# Tuning a minibinder against the folate enzyme HPPK

The target is 2-amino-4-hydroxy-6-hydroxymethyldihydropteridine pyrophosphokinase (HPPK): MNRVWLAVGSNLAAPLLQVQAALDALAKLPQTRLVATSSFWRTPPYGPADQPDYLNAAVALDSELTPEALLNHTQRIELEQGRVRKDHRWGPRTLDLDIMLFGNQTLNTPRLIVPHYDIHNRAFMLVPLLEIAPDITFPDGRRASDMLARLDSGAIQPW

The starting design is a 64-residue minibinder: MTKQEYLDIYELRHDLRKALFEIMFGEYLEEHGLEETLNMTDEQFDEFRERLDARVEEELAKRQ

Modelled complex:
């Protein structure tokens, strides 16, 4: 049984509904229990400025799945949530699920780097994470609170 | 390879996977229709993902 921390993001049509559906799907995963969910946060887009704001959250799971098995499930949830329209046309991606931490493991494979490779630069991951895990440390001893202190998080607001 | 080079390749692989995922899933939907696509078995989805990953590595190799 490993504690897993996921980042959840959505910035397209009805992001609240997309994130809620993702939480429901995560709670139904085999060998997995949803333990905690952060508040929902509004974050300006990281890329091109003409995109809608993101809804960001963090989720804690307790899971017996392997990191790759969990990744397979989260990728499928991303695929299925809100992407297929009733008129059979493919829609843009509406949901991102990223593994931030997986127990105390360090993984470096082509499919998966754990802890998340860029989390130290991503206030939109750290703010919701620190809400539900204010004292969290990484396998290498770094504290998420120290990472956030080096970033500008002033644009991140409650949803 | 340096740590930074590995991370740059990882990020590129991640971006390629996202882009190719969009393309290949759209192709799957057009070929199989909505109902079959929403009801892929775990085995069918794993096969799709393995094809995606192979195509990602092929595209990554072109950029090396």
């Amino acid at each position: 049984m490993n504690r897993v921390w996921l980042a959840v993001g959505s910035n397209l049509a009805a992001p609240l509904l997309q994130v809620q559906a993702a939480l429901d799907a995560l709670a139904k995963l085999p060998q997995t229990r949803l333990v905690a969910t952060s508040s929902f946060w509004r974050t300006p887009p990281y890329g091109p400025a003409d995109q809608p704001d993101y809804l960001n959250a963090a989720v804690a799971l307790d899971s017996e799945l392997t990191p790759e098995a969990l990744l397979n499930h989260t990728q499928r949830i991303e695929l299925e949530q809100g992407r297929v329209r009733k008129d059979h046309r493919w829609g843009p991606r509406t949901l991102d699920l990223d593994i931030m931490l997986f127990g105390n493991q360090t993984l470096n494979t082509p499919r998966l780097i754990v802890p998340h490779y860029d989390i130290h630069n991503r206030a939109f991951m750290l703010v919701p994470l620190l809400e539900i895990a204010p004292d969290i440390t990484f396998p290498d001893g770094r504290r998420a609170s120290d990472m956030l202190a080096r970033l500008d998080s002033g644009a991140i607001q409650p949803w | 390879m340096t740590k930074q080079e590995y991370l740059d390749i990882y990020e590129l692989r991640h971006d390629l996977r996202k882009a190719l995922f969009e393309i290949m899933f759209g192709e799957y939907l057009e070929e199989h229709g909505l109902e079959e696509t929403l009801n892929m078995t775990d085995e069918q989805f794993d096969e799709f993902r393995e094809r995606l990953d192979a195509r990602v590595e092929e595209e990554l190799a072109k950029r090396q």

The site includes a target helix bearing N72, Q75, R76 and L79, a loop containing R83, and a patch from N108 to Y117. The binder meets it with two helices and their connecting loop. All structures and binding effects here are computed, and none is measured.

Each step mutates the parent sequence, meaning the best binder design so far.

## Where the two helices meet the target

Q: With R13K, does the binder become less sticky toward the target?

A: Yes, it is predicted to be less sticky. In the binder's first helix, R13 rests against target P110. Lysine keeps the charge, but the variant has no reliable placement, suggesting that arginine's flat tip or longer reach matters.

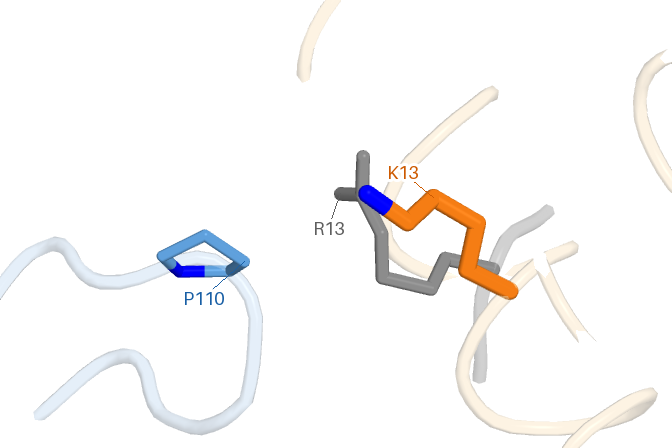
R13K beside target P110, with the old side chain gray, the new one orange and the target's residues blue. Throughout, dashed lines are the polar contacts of just the one model drawn; the text counts only contacts that most of the models share.

Q: Which bin does R49Q belong in: stronger binder, weaker binder or no change?

A: No real change is predicted, so the parent sequence stays. In the second helix, glutamine still touches target N72 and removes a positive charge near target R111. However, the hydrogen bond to N72 goes, as does binder D42's salt bridge to target R76. New first-helix contacts with target Y117 and Q75 may offset those losses.

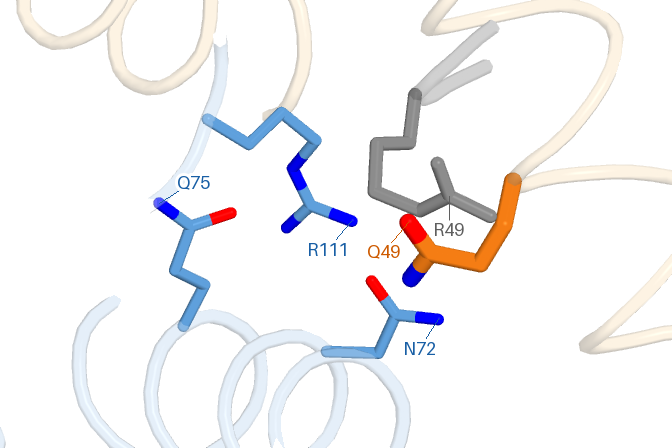
R49Q with target N72, Q75 and R111.

Q: Would Y10V hurt how this binder sticks to the target?

A: Yes, it's predicted to hurt. Binder Y10 lies against target P110, L112, I113 and Y117, and hydrogen-bonds to the I113 backbone. The variant's position is uncertain, but valine lacks a hydroxyl and is probably too short to span this patch.

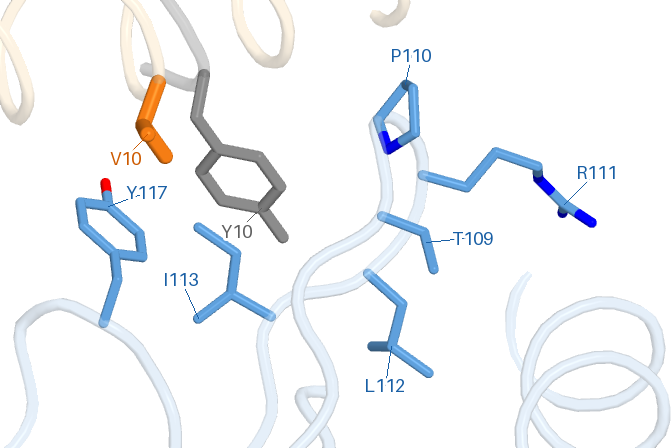
Y10V, laid onto the earlier design's pose, with target P110, L112, I113 and Y117.

Q: After E22R/D53E, is binding tighter or looser?

A: Looser, in the prediction. Binder E22 forms a salt bridge with target R83, while binder D53 only grazes target R111. Reversing a charge beside an arginine could cause repulsion, but no dependable structure emerges and the two mutations cannot be judged separately.

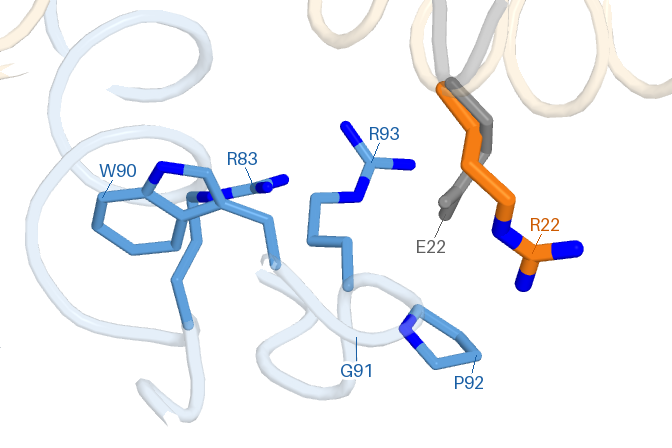
E22R with target R83, W90 and R93.

Q: Is the Y10H variant a weaker or stronger partner for the target?

A: Weaker, the prediction suggests. Histidine keeps a ring and can hydrogen-bond, yet it may not reach the backbone of target I113 as tyrosine does. Its own contacts remain unresolved.

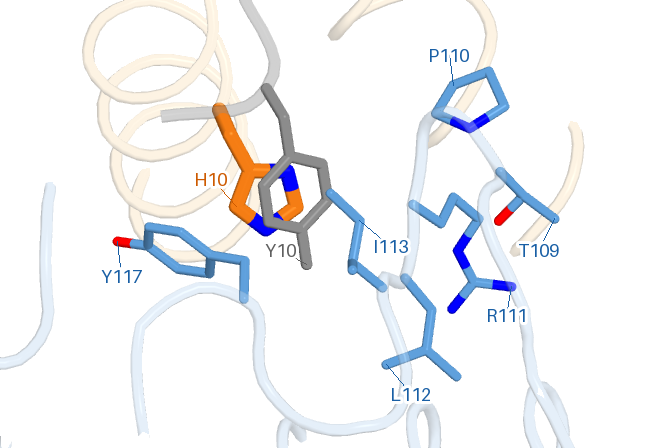
Y10H with target P110, L112, I113 and Y117.

Q: Does Y10K make the binder less sticky?

A: Yes, it is computed to be less sticky, with no clear bound arrangement. Lysine has length, but its flexible, charged chain is probably a poor substitute for a broad ring against target P110, L112 and I113.

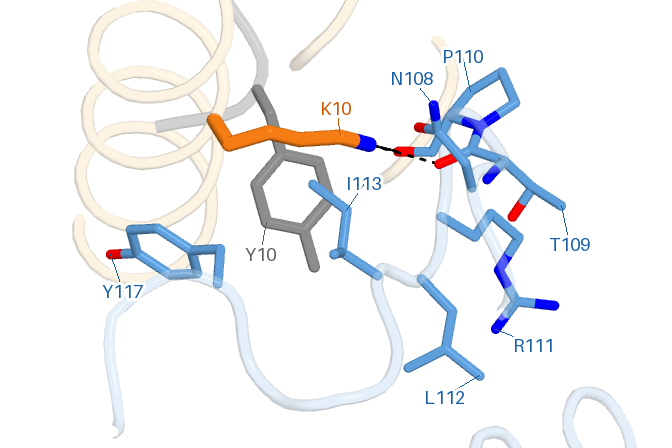
Y10K with target N108 through I113 and Y117.

Q: Where does R13Q/D46Y fall: stronger binder, weaker binder or no change?

A: A weaker binder is predicted, and its placement is unsure. In the parent sequence, R13 touches target P110 and D46 has no lasting partner. Losing the arginine would fit the R13K result, although the added tyrosine could also be responsible.

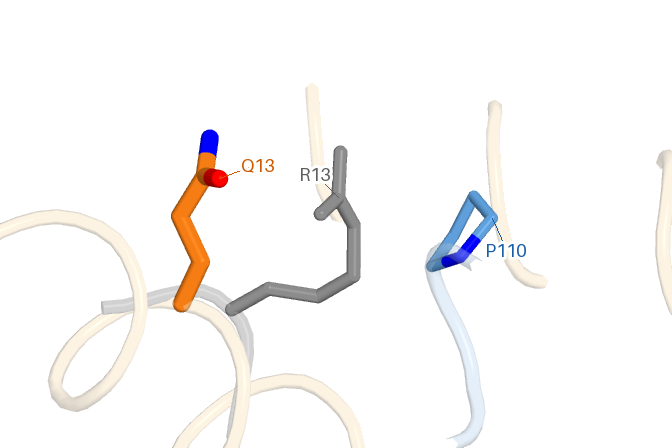
R13Q beside target P110.

Q: Would F21Q hurt the binder's hold on the target?

A: No, it is predicted to help a great deal, and it joins the parent sequence. Glutamine leans on target L79 just as phenylalanine does. The gains appear elsewhere along the first helix: binder L7 and E11 engage target Y117, and binder R17 hydrogen-bonds to target Q75. A slimmer, polar side chain may let the whole helix settle better.

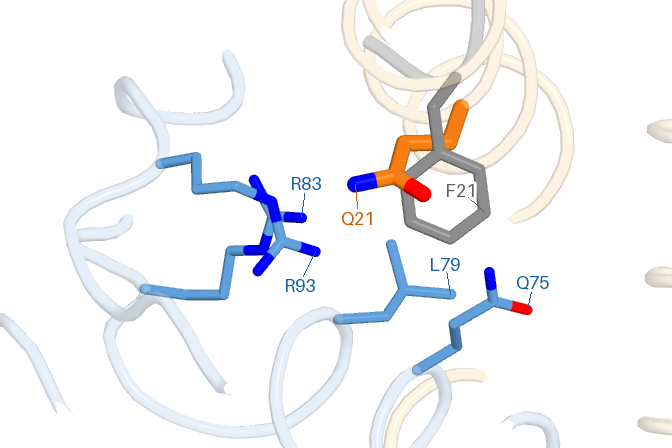
F21Q with target Q75, L79, R83 and R93.

## The connecting loop and the helices beside it

Q: After T37V, is binding tighter or looser?

A: Much looser, as modelled. T37 in the binder's loop makes no persistent contact with the target, and the variant cannot be placed reliably, so contacts do not explain this. Swapping a hydroxyl for a methyl might disturb the loop's shape.

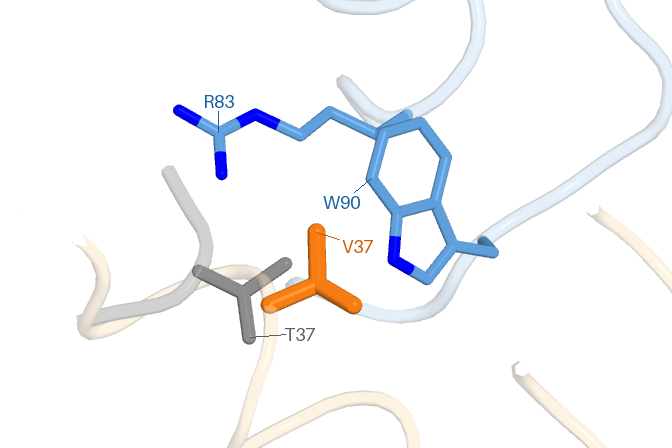
T37V with target R83 and W90.

Q: Is the R13F variant a weaker or stronger partner?

A: Far weaker, by prediction. Aromatic rings often stack well on proline, but replacing the arginine beside target P110 leaves the binding geometry in doubt. Together with R13K, this suggests that neither a flat surface nor a charge is enough alone.

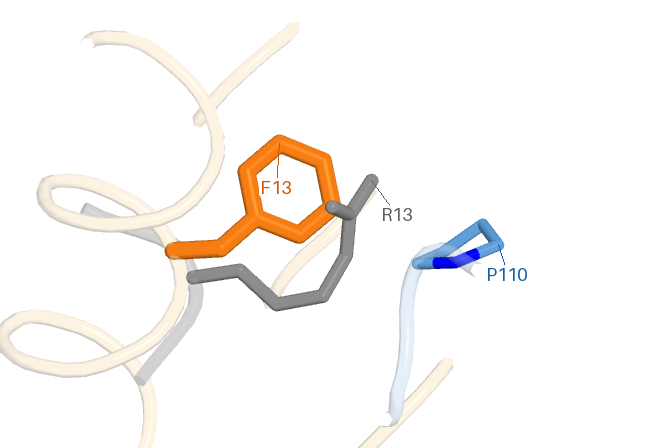
R13F beside target P110.

Q: With L38E/D53Y, does the binder become less sticky?

A: No, it is predicted to become stickier, and both mutations are carried forward. Neither old side chain has a stable target contact in the parent sequence. Now binder E38 meets target R83 through a salt bridge and a backbone hydrogen bond, while binder Y53 lies against target R111 and hydrogen-bonds to it and Q75. Binder R17 trades target Q75 for a salt bridge with E78, and some packing on target W90 and L79 is lost. Both an acid and a ring can suit an arginine, so this step alone credits neither.

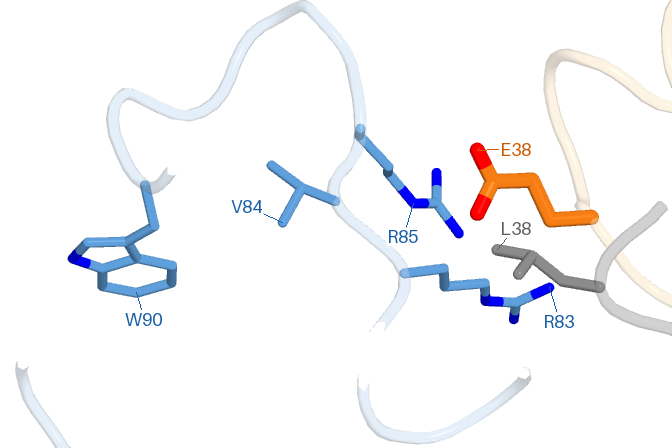
L38E with target R83, V84, R85 and W90.

Q: Which bin fits E38Q/F48W: stronger binder, weaker binder or no change?

A: Essentially no predicted change, so neither mutation is kept. Binder Q38 lets go of target R83, while W48 touches target L79 as F48 does. Other contacts shuffle: binder R17 loses target E78, for example, while binder R49 pairs with target E68. Gains and losses may cancel.

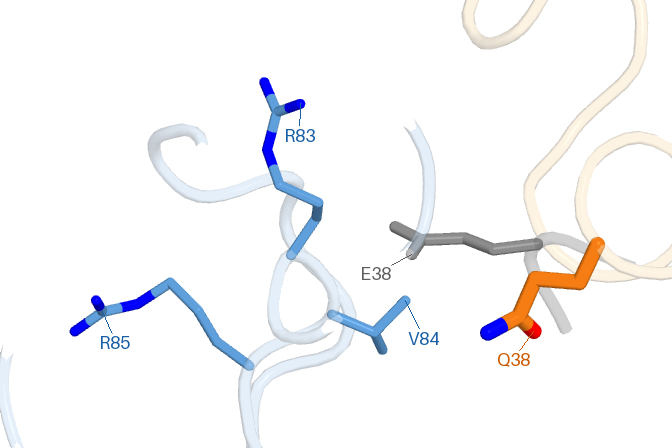
E38Q with target R83, V84 and R85.

Q: Would E38L hurt how the binder sticks?

A: No, little effect is expected, and the parent sequence keeps E38. Restoring leucine removes this position's contacts with target R83, while binder F45 regains target L79. Because Y53 remains, this implies that D53Y supplies most of the earlier pair's benefit.

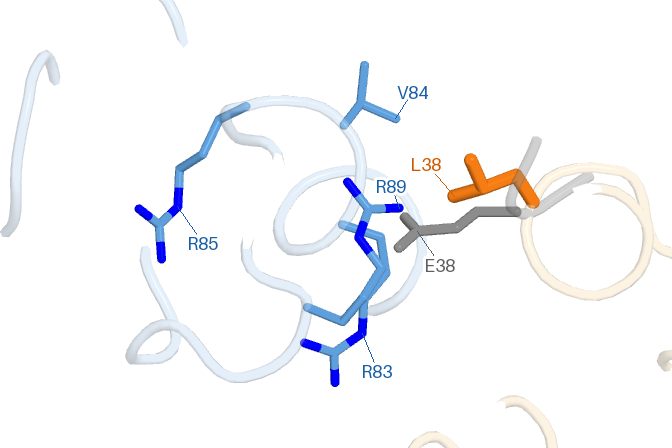
E38L with target R83, V84, R85 and R89.

Q: After E38R/F48T, is binding tighter or looser?

A: Far looser is the prediction, with no trustworthy model of the complex. Arginine replaces an acid paired with target R83, and threonine replaces a ring against target L79. Charge repulsion, lost hydrophobic packing or both could be the cause.

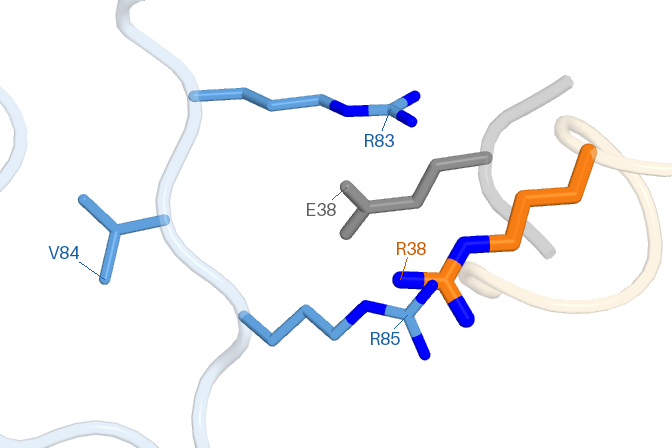
E38R, laid onto the earlier design's pose, with target R83, V84 and R85.

## Along the first helix and across to the second

Q: Is the Y10L/D42Y variant a weaker or stronger partner?

A: Weaker, it appears from the prediction. Binder L10 touches only target I113, giving up tyrosine's wider packing and hydrogen bond. Binder Y42 rests on target H73 and R76 in place of a salt bridge to R76, and the binder's loop loses polar links to target R83 and R76. Either mutation could contribute.

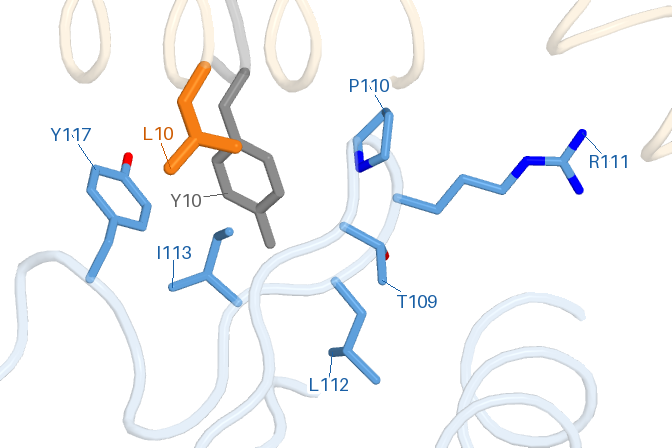
Y10L with target P110, L112, I113 and Y117.

Q: With F25V, does the binder become less sticky?

A: No, it is modelled as stickier and becomes the parent sequence. Valine keeps phenylalanine's contact with target L79 but gives up R83. In the binder's loop, T37 now reaches target L79 and E80, and E38 also touches E80, although binder Y53 loses its hydrogen bond to target R111. Removing the bulky ring plausibly lets the loop move closer.

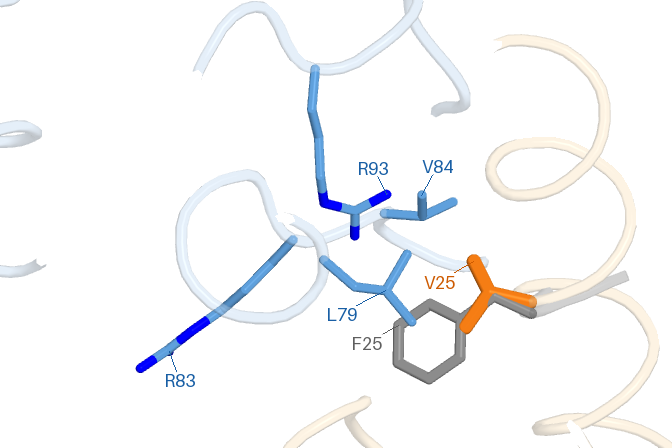
F25V with target L79, R83, V84 and R93.

Q: How does I23V sort: stronger binder, weaker binder or no change?

A: No appreciable change is predicted, and I23 stays. Neither side chain consistently touches the target, which probably explains why this small trim matters so little.

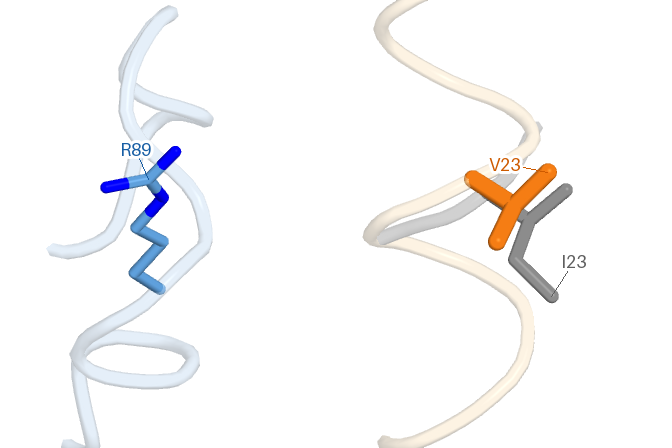
I23V with target R89.

## The whole interface

The best design carries F21Q/F25V/L38E/D53Y. It is predicted to bind far better than the start, with a confidently modelled interface.

Its sequence is: MTKQEYLDIYELRHDLRKALQEIMVGEYLEEHGLEETENMTDEQFDEFRERLYARVEEELAKRQ

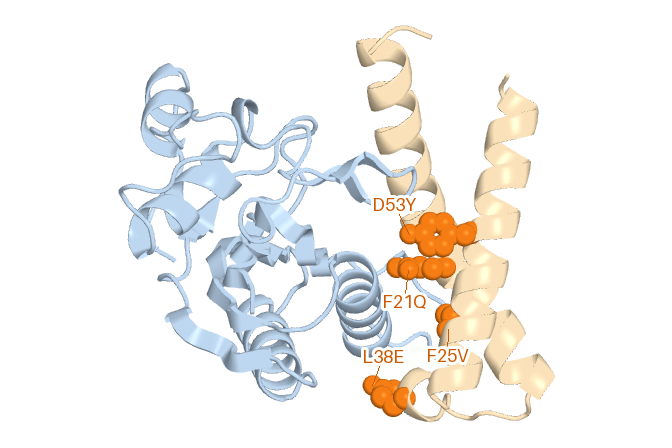
The final complex, with the target pale blue, the binder pale orange and side chains that differ from the start as orange spheres.

The predictions favor tyrosine at binder position 10, covering the target's P110 to Y117 patch and hydrogen-bonding to the I113 backbone, with arginine at position 13 against P110. They also favor tyrosine at position 53, beside target Q75 and R111.

Around target L79, they prefer glutamine at binder position 21 and valine at 25 to phenylalanine, while the better designs keep threonine at 37 and an aromatic ring at 48. Salt bridges surround this packing, including binder R17 and K18 with target E78, binder E22 with target R93, and binder D42 with target R76, though none of these binder residues is tested alone. Position 38 accepts glutamate or leucine about equally.

The predictions argue against replacing binder Y10 or R13, or putting valine at 37. More tentatively, since the evidence comes from paired mutations, they discourage a small residue at 48 and positive charges at 22 or 38, near the target's arginine-rich loop.